The target is the DUF2249 domain-containing protein from Gammaproteobacteria, and the binder is an antibody Fv with a heavy chain (HC) and a light chain (LC), each numbered sequentially as shown.

Target sequence: MSRPGELCCDVQDLPAPEPMNEVLKALEQIQPGGYVRMMHRMEPGPLYGVLRDMGYEYQIQLQGEAPFELMIYHKGDELALQRLAQAYGDLER

Starting antibody sequence: VH: EVQLVESGGGLVQPGGSLRLSCAASGFTLRDYSIHWVRQAPGKGLEWVASIYIETSRTYYADSVKGRFTISADTSKNTAYLQMNSLRAEDTAVYYCARNTYFTLDNYFEYWGQGTLVTVSS VL: DIQMTQSPSSLSASVGDRVTITCRASQSITNDLAWYQQKPGKAPKLLIYSASTLQSGVPSRFSGSRSGTDFTLTISSLQPEDFATYYCQQPGYNNVVTFGQGTKVEIK

Every structure and binding effect described here is a computed prediction, and none has been measured in the laboratory.

## Design 1: HC Tyr52Phe, LC Tyr49Leu/Tyr93Glu

Three tyrosines are replaced in the starting antibody, which serves as the first current lead. HC Tyr52, in CDR-H2, lies against target Glu43 and Gly45. LC Tyr49, in the framework, rests on target Ala16, and LC Tyr93, in CDR-L3, covers target Arg41. Binding with HC Tyr52Phe and LC Tyr49Leu/Tyr93Glu is predicted to hold at about the same level, so the lead stays as it is. HC Phe52 keeps both of its neighbors, while LC Leu49 and LC Glu93 have only slight contact with theirs. HC Arg57 gains a modelled salt bridge with target Glu43, but HC Asp105 loses the one with target Arg41. These changes may offset one another.

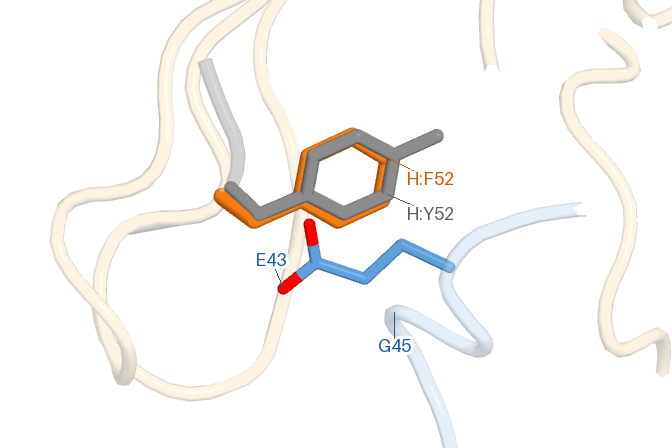
HC Tyr52Phe beside target Glu43 and Gly45, with the old side chain in gray, the new one in orange and target residues in blue. Dashes in these pictures mark polar contacts in a single prediction; the discussion ignores those that don't recur across predictions.

## Design 2: HC Asp31Glu, LC Thr30Leu/Tyr93Glu

HC Asp31, in CDR-H1, forms a salt bridge with target Arg52. LC Thr30, in CDR-L1, touches target Asp13, and LC Tyr93 again covers target Arg41. Binding is evaluated computationally for HC Asp31Glu and LC Thr30Leu/Tyr93Glu, which together are predicted to hurt it badly. The lead is unchanged. Yet HC Glu31 keeps its salt bridge, LC Leu30 still meets Asp13, and LC Glu93 gains a salt bridge with Arg41. The contacts therefore don't explain the large loss, and a longer list of charge pairs is no guarantee of a better prediction.

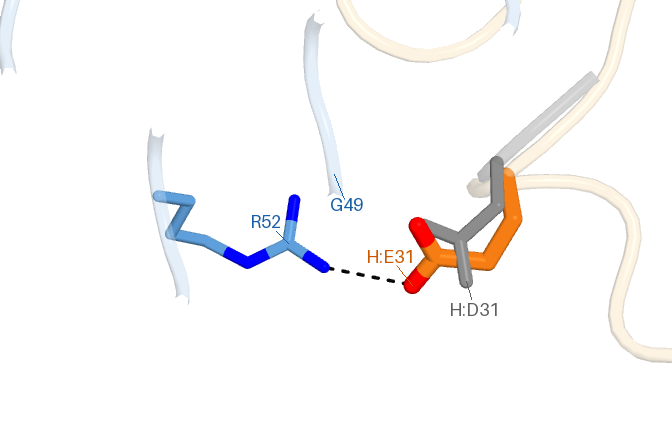
HC Asp31Glu beside target Gly49 and Arg52.

## Design 3: LC Asp32Gly/Gly92Arg/Tyr93Lys

All three replacements are in the light chain, around target Arg41. Asp32, in CDR-L1, makes a salt bridge with Arg41. Gly92, in CDR-L3, lies near Arg41 and Met42 with little contact, and Tyr93 covers Arg41. In terms of predicted binding, LC Asp32Gly/Gly92Arg/Tyr93Lys is a step backward from the current lead, which is kept. Gly32 and Lys93 have no steady contact with the target, and Arg92 reaches Arg41 and Met42 but sets like charges close together. The likely reason is electrostatic: one negative charge leaves and two positive ones arrive beside an arginine.

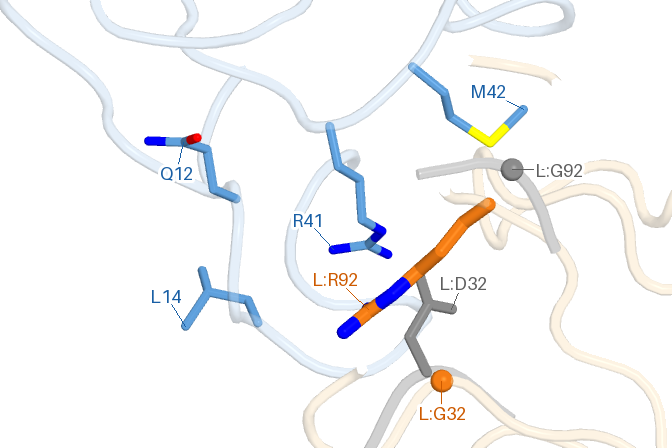
LC Gly92Arg and Asp32Gly near target Gln12, Leu14, Arg41 and Met42.

## Design 4: HC Thr55Leu/Leu104Lys/Asn106Ile

HC Thr55, in CDR-H2, hydrogen-bonds to target Glu43 and touches Tyr48 and Tyr58. HC Leu104, in CDR-H3, is buried among target Pro19, Met20, His40, Pro44, Pro46 and Leu47, and its backbone hydrogen-bonds to His40. HC Asn106 makes minor contact with Met42. It would seem from the predictions that HC Thr55Leu/Leu104Lys/Asn106Ile leaves affinity for the target much lower, and the lead stands. The model can't place the altered residues reliably, so their new contacts can't be read. A plausible contributor is the lysine, whose charge is poorly suited to a largely hydrophobic pocket.

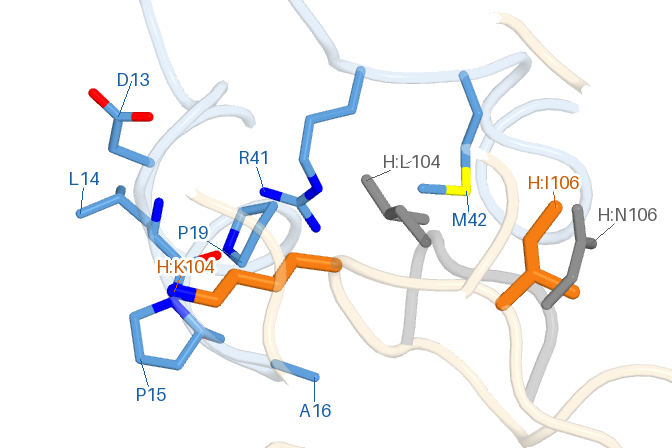
HC Leu104Lys and Asn106Ile, laid onto the earlier design's pose, near target Asp13, Leu14, Pro15, Ala16, Pro19, Arg41 and Met42.

## Design 5: HC Thr55Ser/Tyr59Asn/Asn99Asp

HC Thr55 and HC Tyr59, both in CDR-H2, each hydrogen-bond to target Glu43, and Thr55 also touches Tyr48 and Tyr58. HC Asn99, in CDR-H3, makes slight contact with Pro46. After HC Thr55Ser/Tyr59Asn/Asn99Asp, the binder is predicted to show a large loss in affinity relative to the current lead, which remains in place. Ser55 keeps only Tyr48, while Asn59 still hydrogen-bonds to Glu43 and Asp99 stays at the edge of Gly45 and Pro46. Several light-chain contacts also disappear, including the hydrogen bond from LC Ser50 to the backbone of Ala16. Losing the threonine's methyl group may contribute, but the three effects can't be separated.

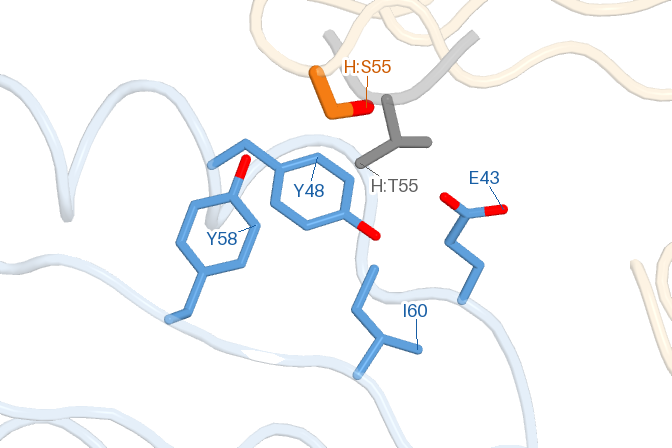
HC Thr55Ser beside target Glu43, Tyr48, Tyr58 and Ile60.

## Design 6: LC Gly92Pro

This single replacement returns to LC Gly92, in CDR-L3, which has only marginal contact with target Arg41 and Met42. Binding with LC Gly92Pro is predicted to worsen, and the lead is retained. Pro92 still grazes Arg41, and its neighbors even gain contacts: LC Tyr93 reaches Pro67 and LC Asn94 hydrogen-bonds to Gln63. Because the contacts don't account for the loss, the cause may lie in the loop itself, since proline is far more rigid than glycine.

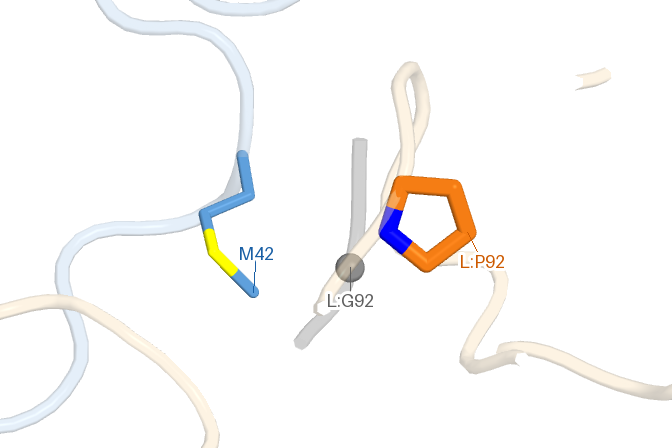
LC Gly92Pro beside target Met42.

## Design 7: HC Asn99Phe/Leu104Asn, LC Asp32Ile

HC Asn99 lightly touches target Pro46, HC Leu104 fills its pocket of prolines, Met20, His40 and Leu47, and LC Asp32 pairs with Arg41. Binding is evaluated computationally for HC Asn99Phe/Leu104Asn with LC Asp32Ile, a combination predicted to hurt it. The lead is kept. HC Phe99 gains contact with Gly45 and Pro46, but HC Asn104 gives up Met20, Leu47 and the backbone hydrogen bond to His40. LC Ile32 touches Pro15 and Arg41 without a salt bridge. Probably the added aromatic surface can't repay a polar side chain in the pocket and a lost charge pair.

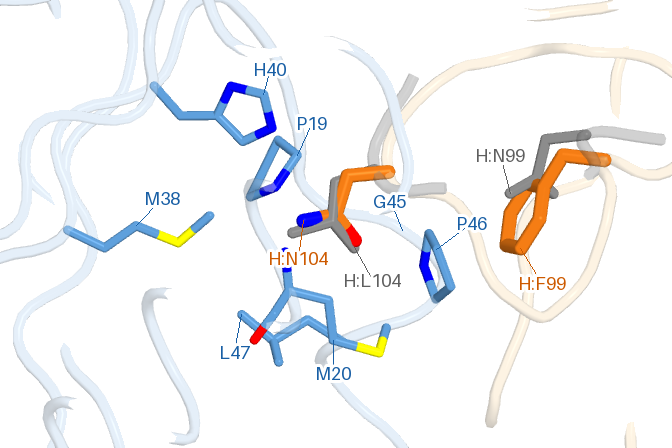
HC Leu104Asn and Asn99Phe near target Pro19, Met20, Met38, His40, Gly45, Pro46 and Leu47.

## Design 8: LC Asp32Arg

LC Asp32 is now replaced on its own, so its salt bridge with target Arg41 is the contact at stake. In terms of predicted binding, LC Asp32Arg is a step backward from the current lead, which doesn't change. Arg32 hydrogen-bonds to the backbone of Gln12 and still lies against Arg41, but as a like charge. The heavy chain also loses the Thr55 hydrogen bond to Glu43 and the Leu104 backbone hydrogen bond to His40. Swapping attraction for repulsion at Arg41 is the likely reason.

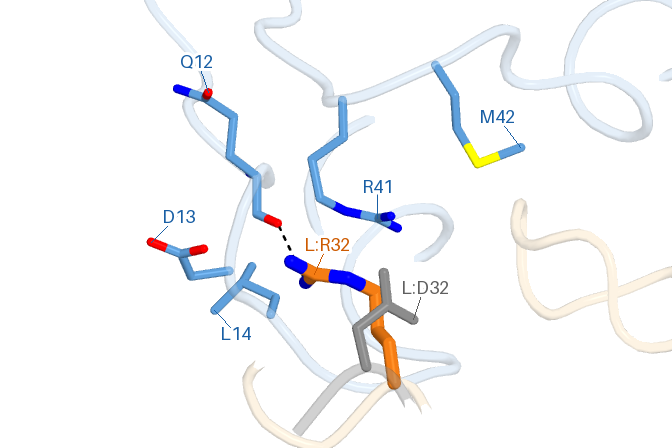
LC Asp32Arg near target Gln12, Asp13, Leu14, Arg41 and Met42.

## Design 9: HC Asn99Glu/Phe102Asn, LC Asn31Lys

Three peripheral residues are replaced. HC Asn99 and HC Phe102, both in CDR-H3, have slight contact with target Pro46 and with Pro17 and Met20, respectively. LC Asn31, in CDR-L1, just reaches Pro15. It would seem from the predictions that HC Asn99Glu/Phe102Asn with LC Asn31Lys leaves affinity for the target higher. This design becomes the current lead, and all three replacements are carried forward. HC Glu99 now rests on Pro46 and LC Lys31 on Pro15, while HC Asn102 keeps its predecessor's light contact. The longer side chains may simply cover more of the target's edge, though no single replacement can claim the gain.

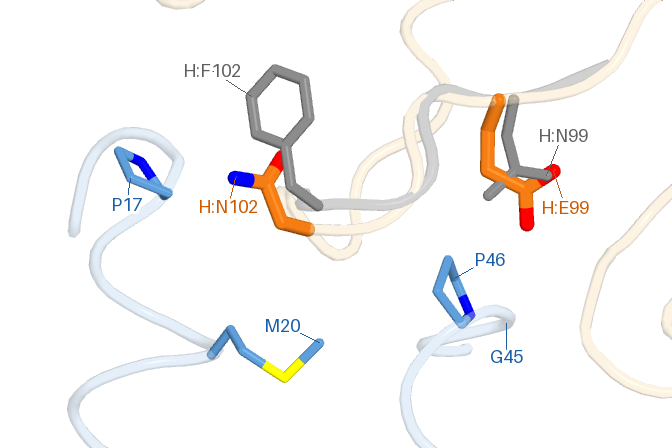
HC Phe102Asn and Asn99Glu near target Pro17, Met20, Gly45 and Pro46.

## Design 10: LC Thr53His

LC Thr53, in CDR-L2, has no steady contact with the target. After LC Thr53His, the binder is predicted to show a loss in affinity relative to the current lead, which therefore stays. His53 makes no steady contact either, so the interface offers no explanation. A position away from the target can still matter to the prediction.

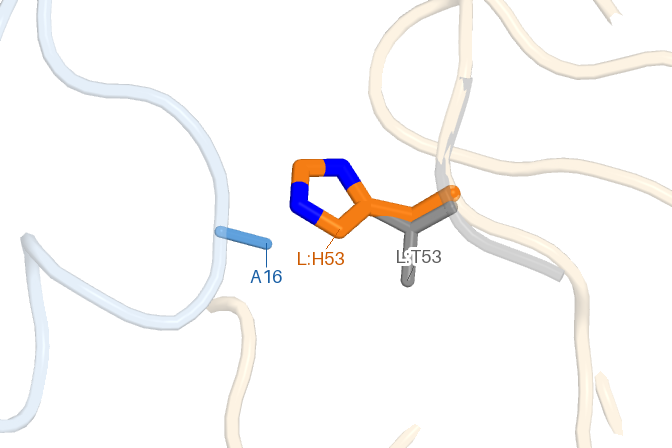
LC Thr53His in the neighborhood of target Ala16.

## Design 11: HC Tyr52Glu

HC Tyr52, in CDR-H2, returns as a single replacement. In the current lead it still lies against target Glu43 and Gly45. Binding with HC Tyr52Glu is predicted to worsen by a large margin, and the lead is kept. Glu52 stays close to Glu43 and meets Tyr48, so contact alone isn't what is missing. The likely reason is charge: the replacement sets one acid beside another.

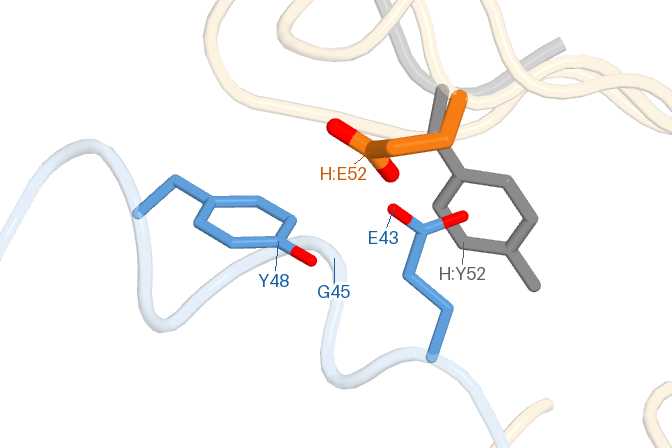
HC Tyr52Glu beside target Glu43, Gly45 and Tyr48.

## Design 12: LC Tyr93Gly

In the current lead, LC Tyr93, in CDR-L3, covers both Arg41 and Pro67 of the target. Binding is evaluated computationally for LC Tyr93Gly, which is predicted to hurt it, leaving the lead in place. Gly93 only skims Arg41 and Met42, and LC Asn95 loses its contact with Met42. HC Arg57 gains a salt bridge with Glu43, which evidently doesn't compensate. Removing the aromatic ring, and the surface it covers, is the probable cause.

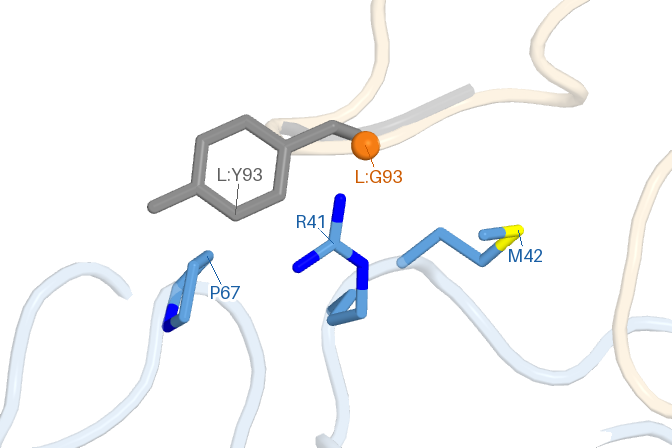
LC Tyr93Gly beside target Arg41, Met42 and Pro67.

## Design 13: LC Asn94Ala

LC Asn94, next along CDR-L3, forms a backbone-to-backbone hydrogen bond with target Arg41, hydrogen-bonds to Gln63 and touches Pro67. In terms of predicted binding, LC Asn94Ala is an improvement over the current lead and takes its place, so Ala94 is carried forward. The backbone hydrogen bond to Arg41 survives, but the contacts with Gln63 and Pro67 go. Contacts alone would not foretell a gain. One possibility is that keeping a polar asparagine here costs more than its hydrogen bond returns.

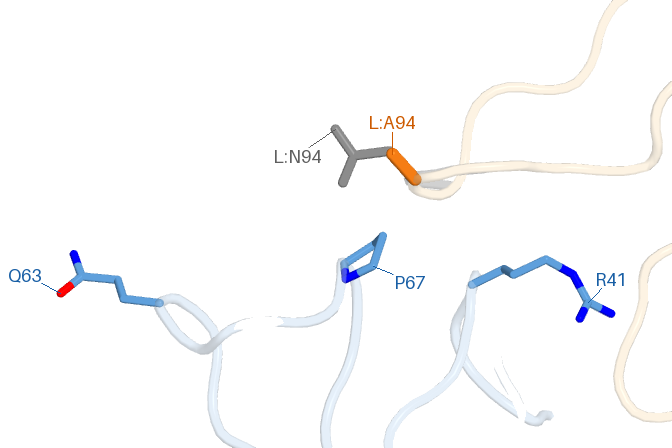
LC Asn94Ala beside target Arg41, Gln63 and Pro67.

## Design 14: HC Tyr32Phe/Leu104Asp/Tyr107Phe

HC Tyr32, in CDR-H1, rests on target Pro46. HC Leu104 occupies its usual pocket, and HC Tyr107, in CDR-H3, has slight contact with Ala16. It would seem from the predictions that HC Tyr32Phe/Leu104Asp/Tyr107Phe leaves affinity for the target much lower, and the lead holds its place. Neither phenylalanine keeps steady contact. Asp104 hydrogen-bonds to His40 and to the backbone of Met20, but touches only Pro19 and Pro44 besides. New hydrogen bonds probably can't repay placing a charge where a hydrophobic side chain was buried.

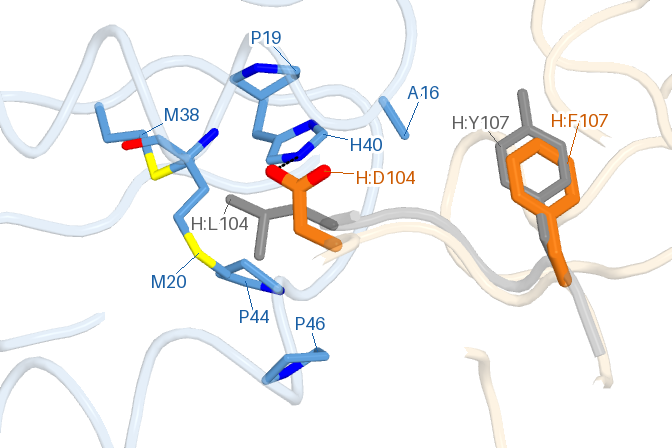
HC Leu104Asp and Tyr107Phe near target Ala16, Pro19, Met20, Met38, His40, Pro44 and Pro46.

## Design 15: HC Tyr52Ile, LC Thr30Gly/Ala94Met

HC Tyr52 lies against target Glu43 and Gly45, LC Thr30 touches Asp13, and LC Ala94 contributes its backbone hydrogen bond to Arg41. After HC Tyr52Ile and LC Thr30Gly/Ala94Met, the binder is predicted to show a gain in affinity over the current lead. It becomes the new lead, with all three replacements carried forward. HC Ile52 keeps both neighbors and adds Tyr48. LC Met94 keeps the backbone hydrogen bond and covers Gln63 and Pro67, while LC Gly30 lets go of Asp13. Added hydrophobic contact at HC 52 and LC 94 is a reasonable explanation, though the shares are unknown.

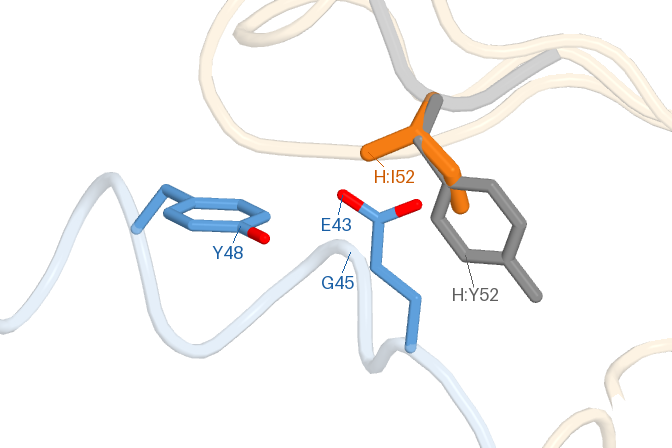
HC Tyr52Ile beside target Glu43, Gly45 and Tyr48.

## Design 16: HC Arg30Ser

HC Arg30, in CDR-H1, lies against target Arg52 despite their like charges. Binding with HC Arg30Ser is predicted to hold at about the same level, so the lead is not replaced. Ser30 has only faint contact with Arg52. Relief from repulsion may roughly cancel the contact that is lost.

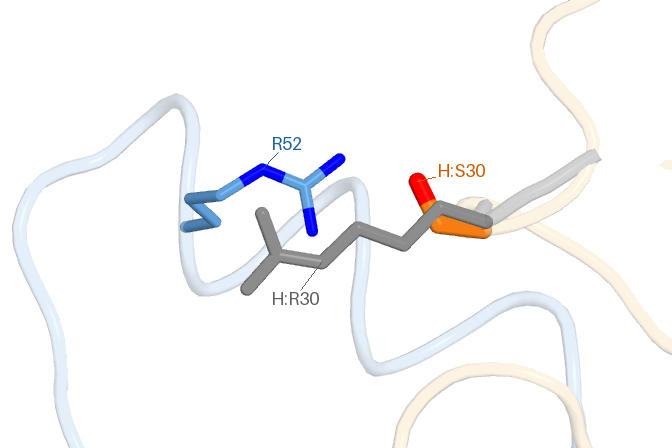
HC Arg30Ser beside target Arg52.

## Design 17: LC Gly92Gln

In the current lead, the backbone of LC Gly92 hydrogen-bonds to target Arg41. Binding is evaluated computationally for LC Gly92Gln, which is predicted to hurt it, and the lead stays. Gln92 loses that hydrogen bond and LC Tyr93 loses its contact with Arg41, even as HC Asp105 and HC Asn106 reach Met42. A side chain at this position probably disturbs how the loop meets Arg41.

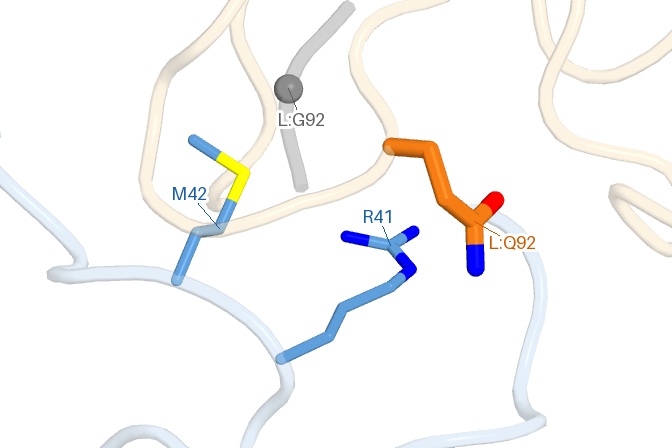
LC Gly92Gln beside target Arg41 and Met42.

## Design 18: HC Glu99Asn/Leu104Thr/Asn106Ile

All three replacements are in CDR-H3. Glu99 rests on target Pro46, Leu104 fills the pocket of Pro19, Met20, Pro44 and Leu47, and Asn106 lightly touches Met42. In terms of predicted binding, HC Glu99Asn/Leu104Thr/Asn106Ile is a large step backward from the current lead, which is kept. Asn99 retreats from Pro46, and Thr104 loses Leu47 but hydrogen-bonds to His40. Ile106 gains fuller contact with Met42. The smaller, more polar Thr104 probably fills the pocket less well, but the group can't be divided.

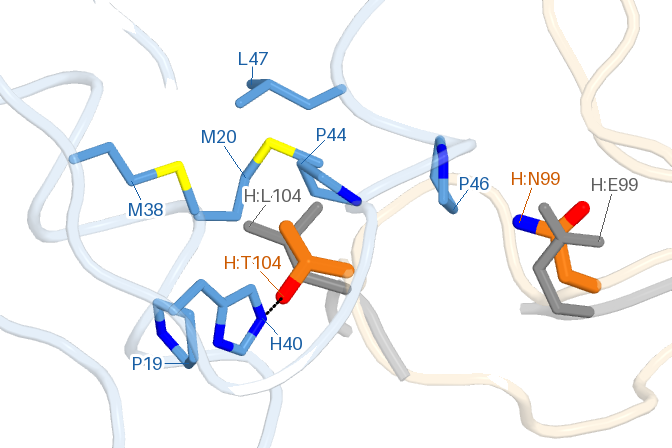
HC Leu104Thr and Glu99Asn near target Pro19, Met20, Met38, His40, Pro44, Pro46 and Leu47.

## The final design

The best design is the lead from Design 15, predicted to bind far better than the starting antibody. It carries HC Tyr52Ile/Asn99Glu/Phe102Asn and LC Thr30Gly/Asn31Lys/Asn94Met.

Final antibody sequence: VH: EVQLVESGGGLVQPGGSLRLSCAASGFTLRDYSIHWVRQAPGKGLEWVASIIIETSRTYYADSVKGRFTISADTSKNTAYLQMNSLRAEDTAVYYCARETYNTLDNYFEYWGQGTLVTVSS VL: DIQMTQSPSSLSASVGDRVTITCRASQSIGKDLAWYQQKPGKAPKLLIYSASTLQSGVPSRFSGSRSGTDFTLTISSLQPEDFATYYCQQPGYMNVVTFGQGTKVEIK

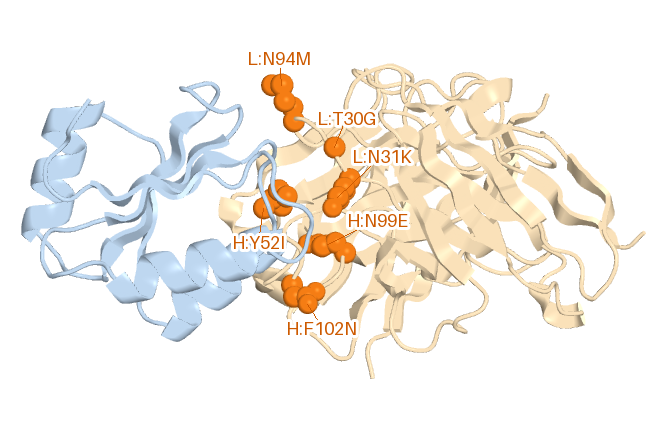
The whole final complex, with the target in pale blue, the binder in pale orange and the side chains that differ from the start as orange spheres.

## What this target wants from a binder

The predictions favor a hydrophobic side chain at HC 104, set among Pro19, Met20, Pro44 and Leu47 of the target. Lysine, asparagine, aspartate and threonine all appear there in designs that lose, though always in company. At HC 52, beside Glu43, they favor an uncharged side chain: glutamate alone is costly, phenylalanine sits in a design that holds, and isoleucine in one that gains.

Around target Arg41, they favor an acid at LC 32, since arginine alone does harm there, and a bare glycine at LC 92, where proline and glutamine each fail alone. Tyrosine at LC 93 is clearly better than glycine, although glutamate appears there in one design that holds and another that falls badly. LC 94 does well without its asparagine: alanine helps alone, and methionine belongs to a group that helps further.

Lessons elsewhere are looser. Threonine at HC 55 is best kept, as both designs that change it lose heavily, and glutamate at HC 99 appears in a gaining group. What to avoid is polarity or charge in the HC 104 pocket, an acid at HC 52 beside Glu43, and extra positive charge near Arg41. Counting contacts is not enough, because several designs gain them and are still predicted to bind less well.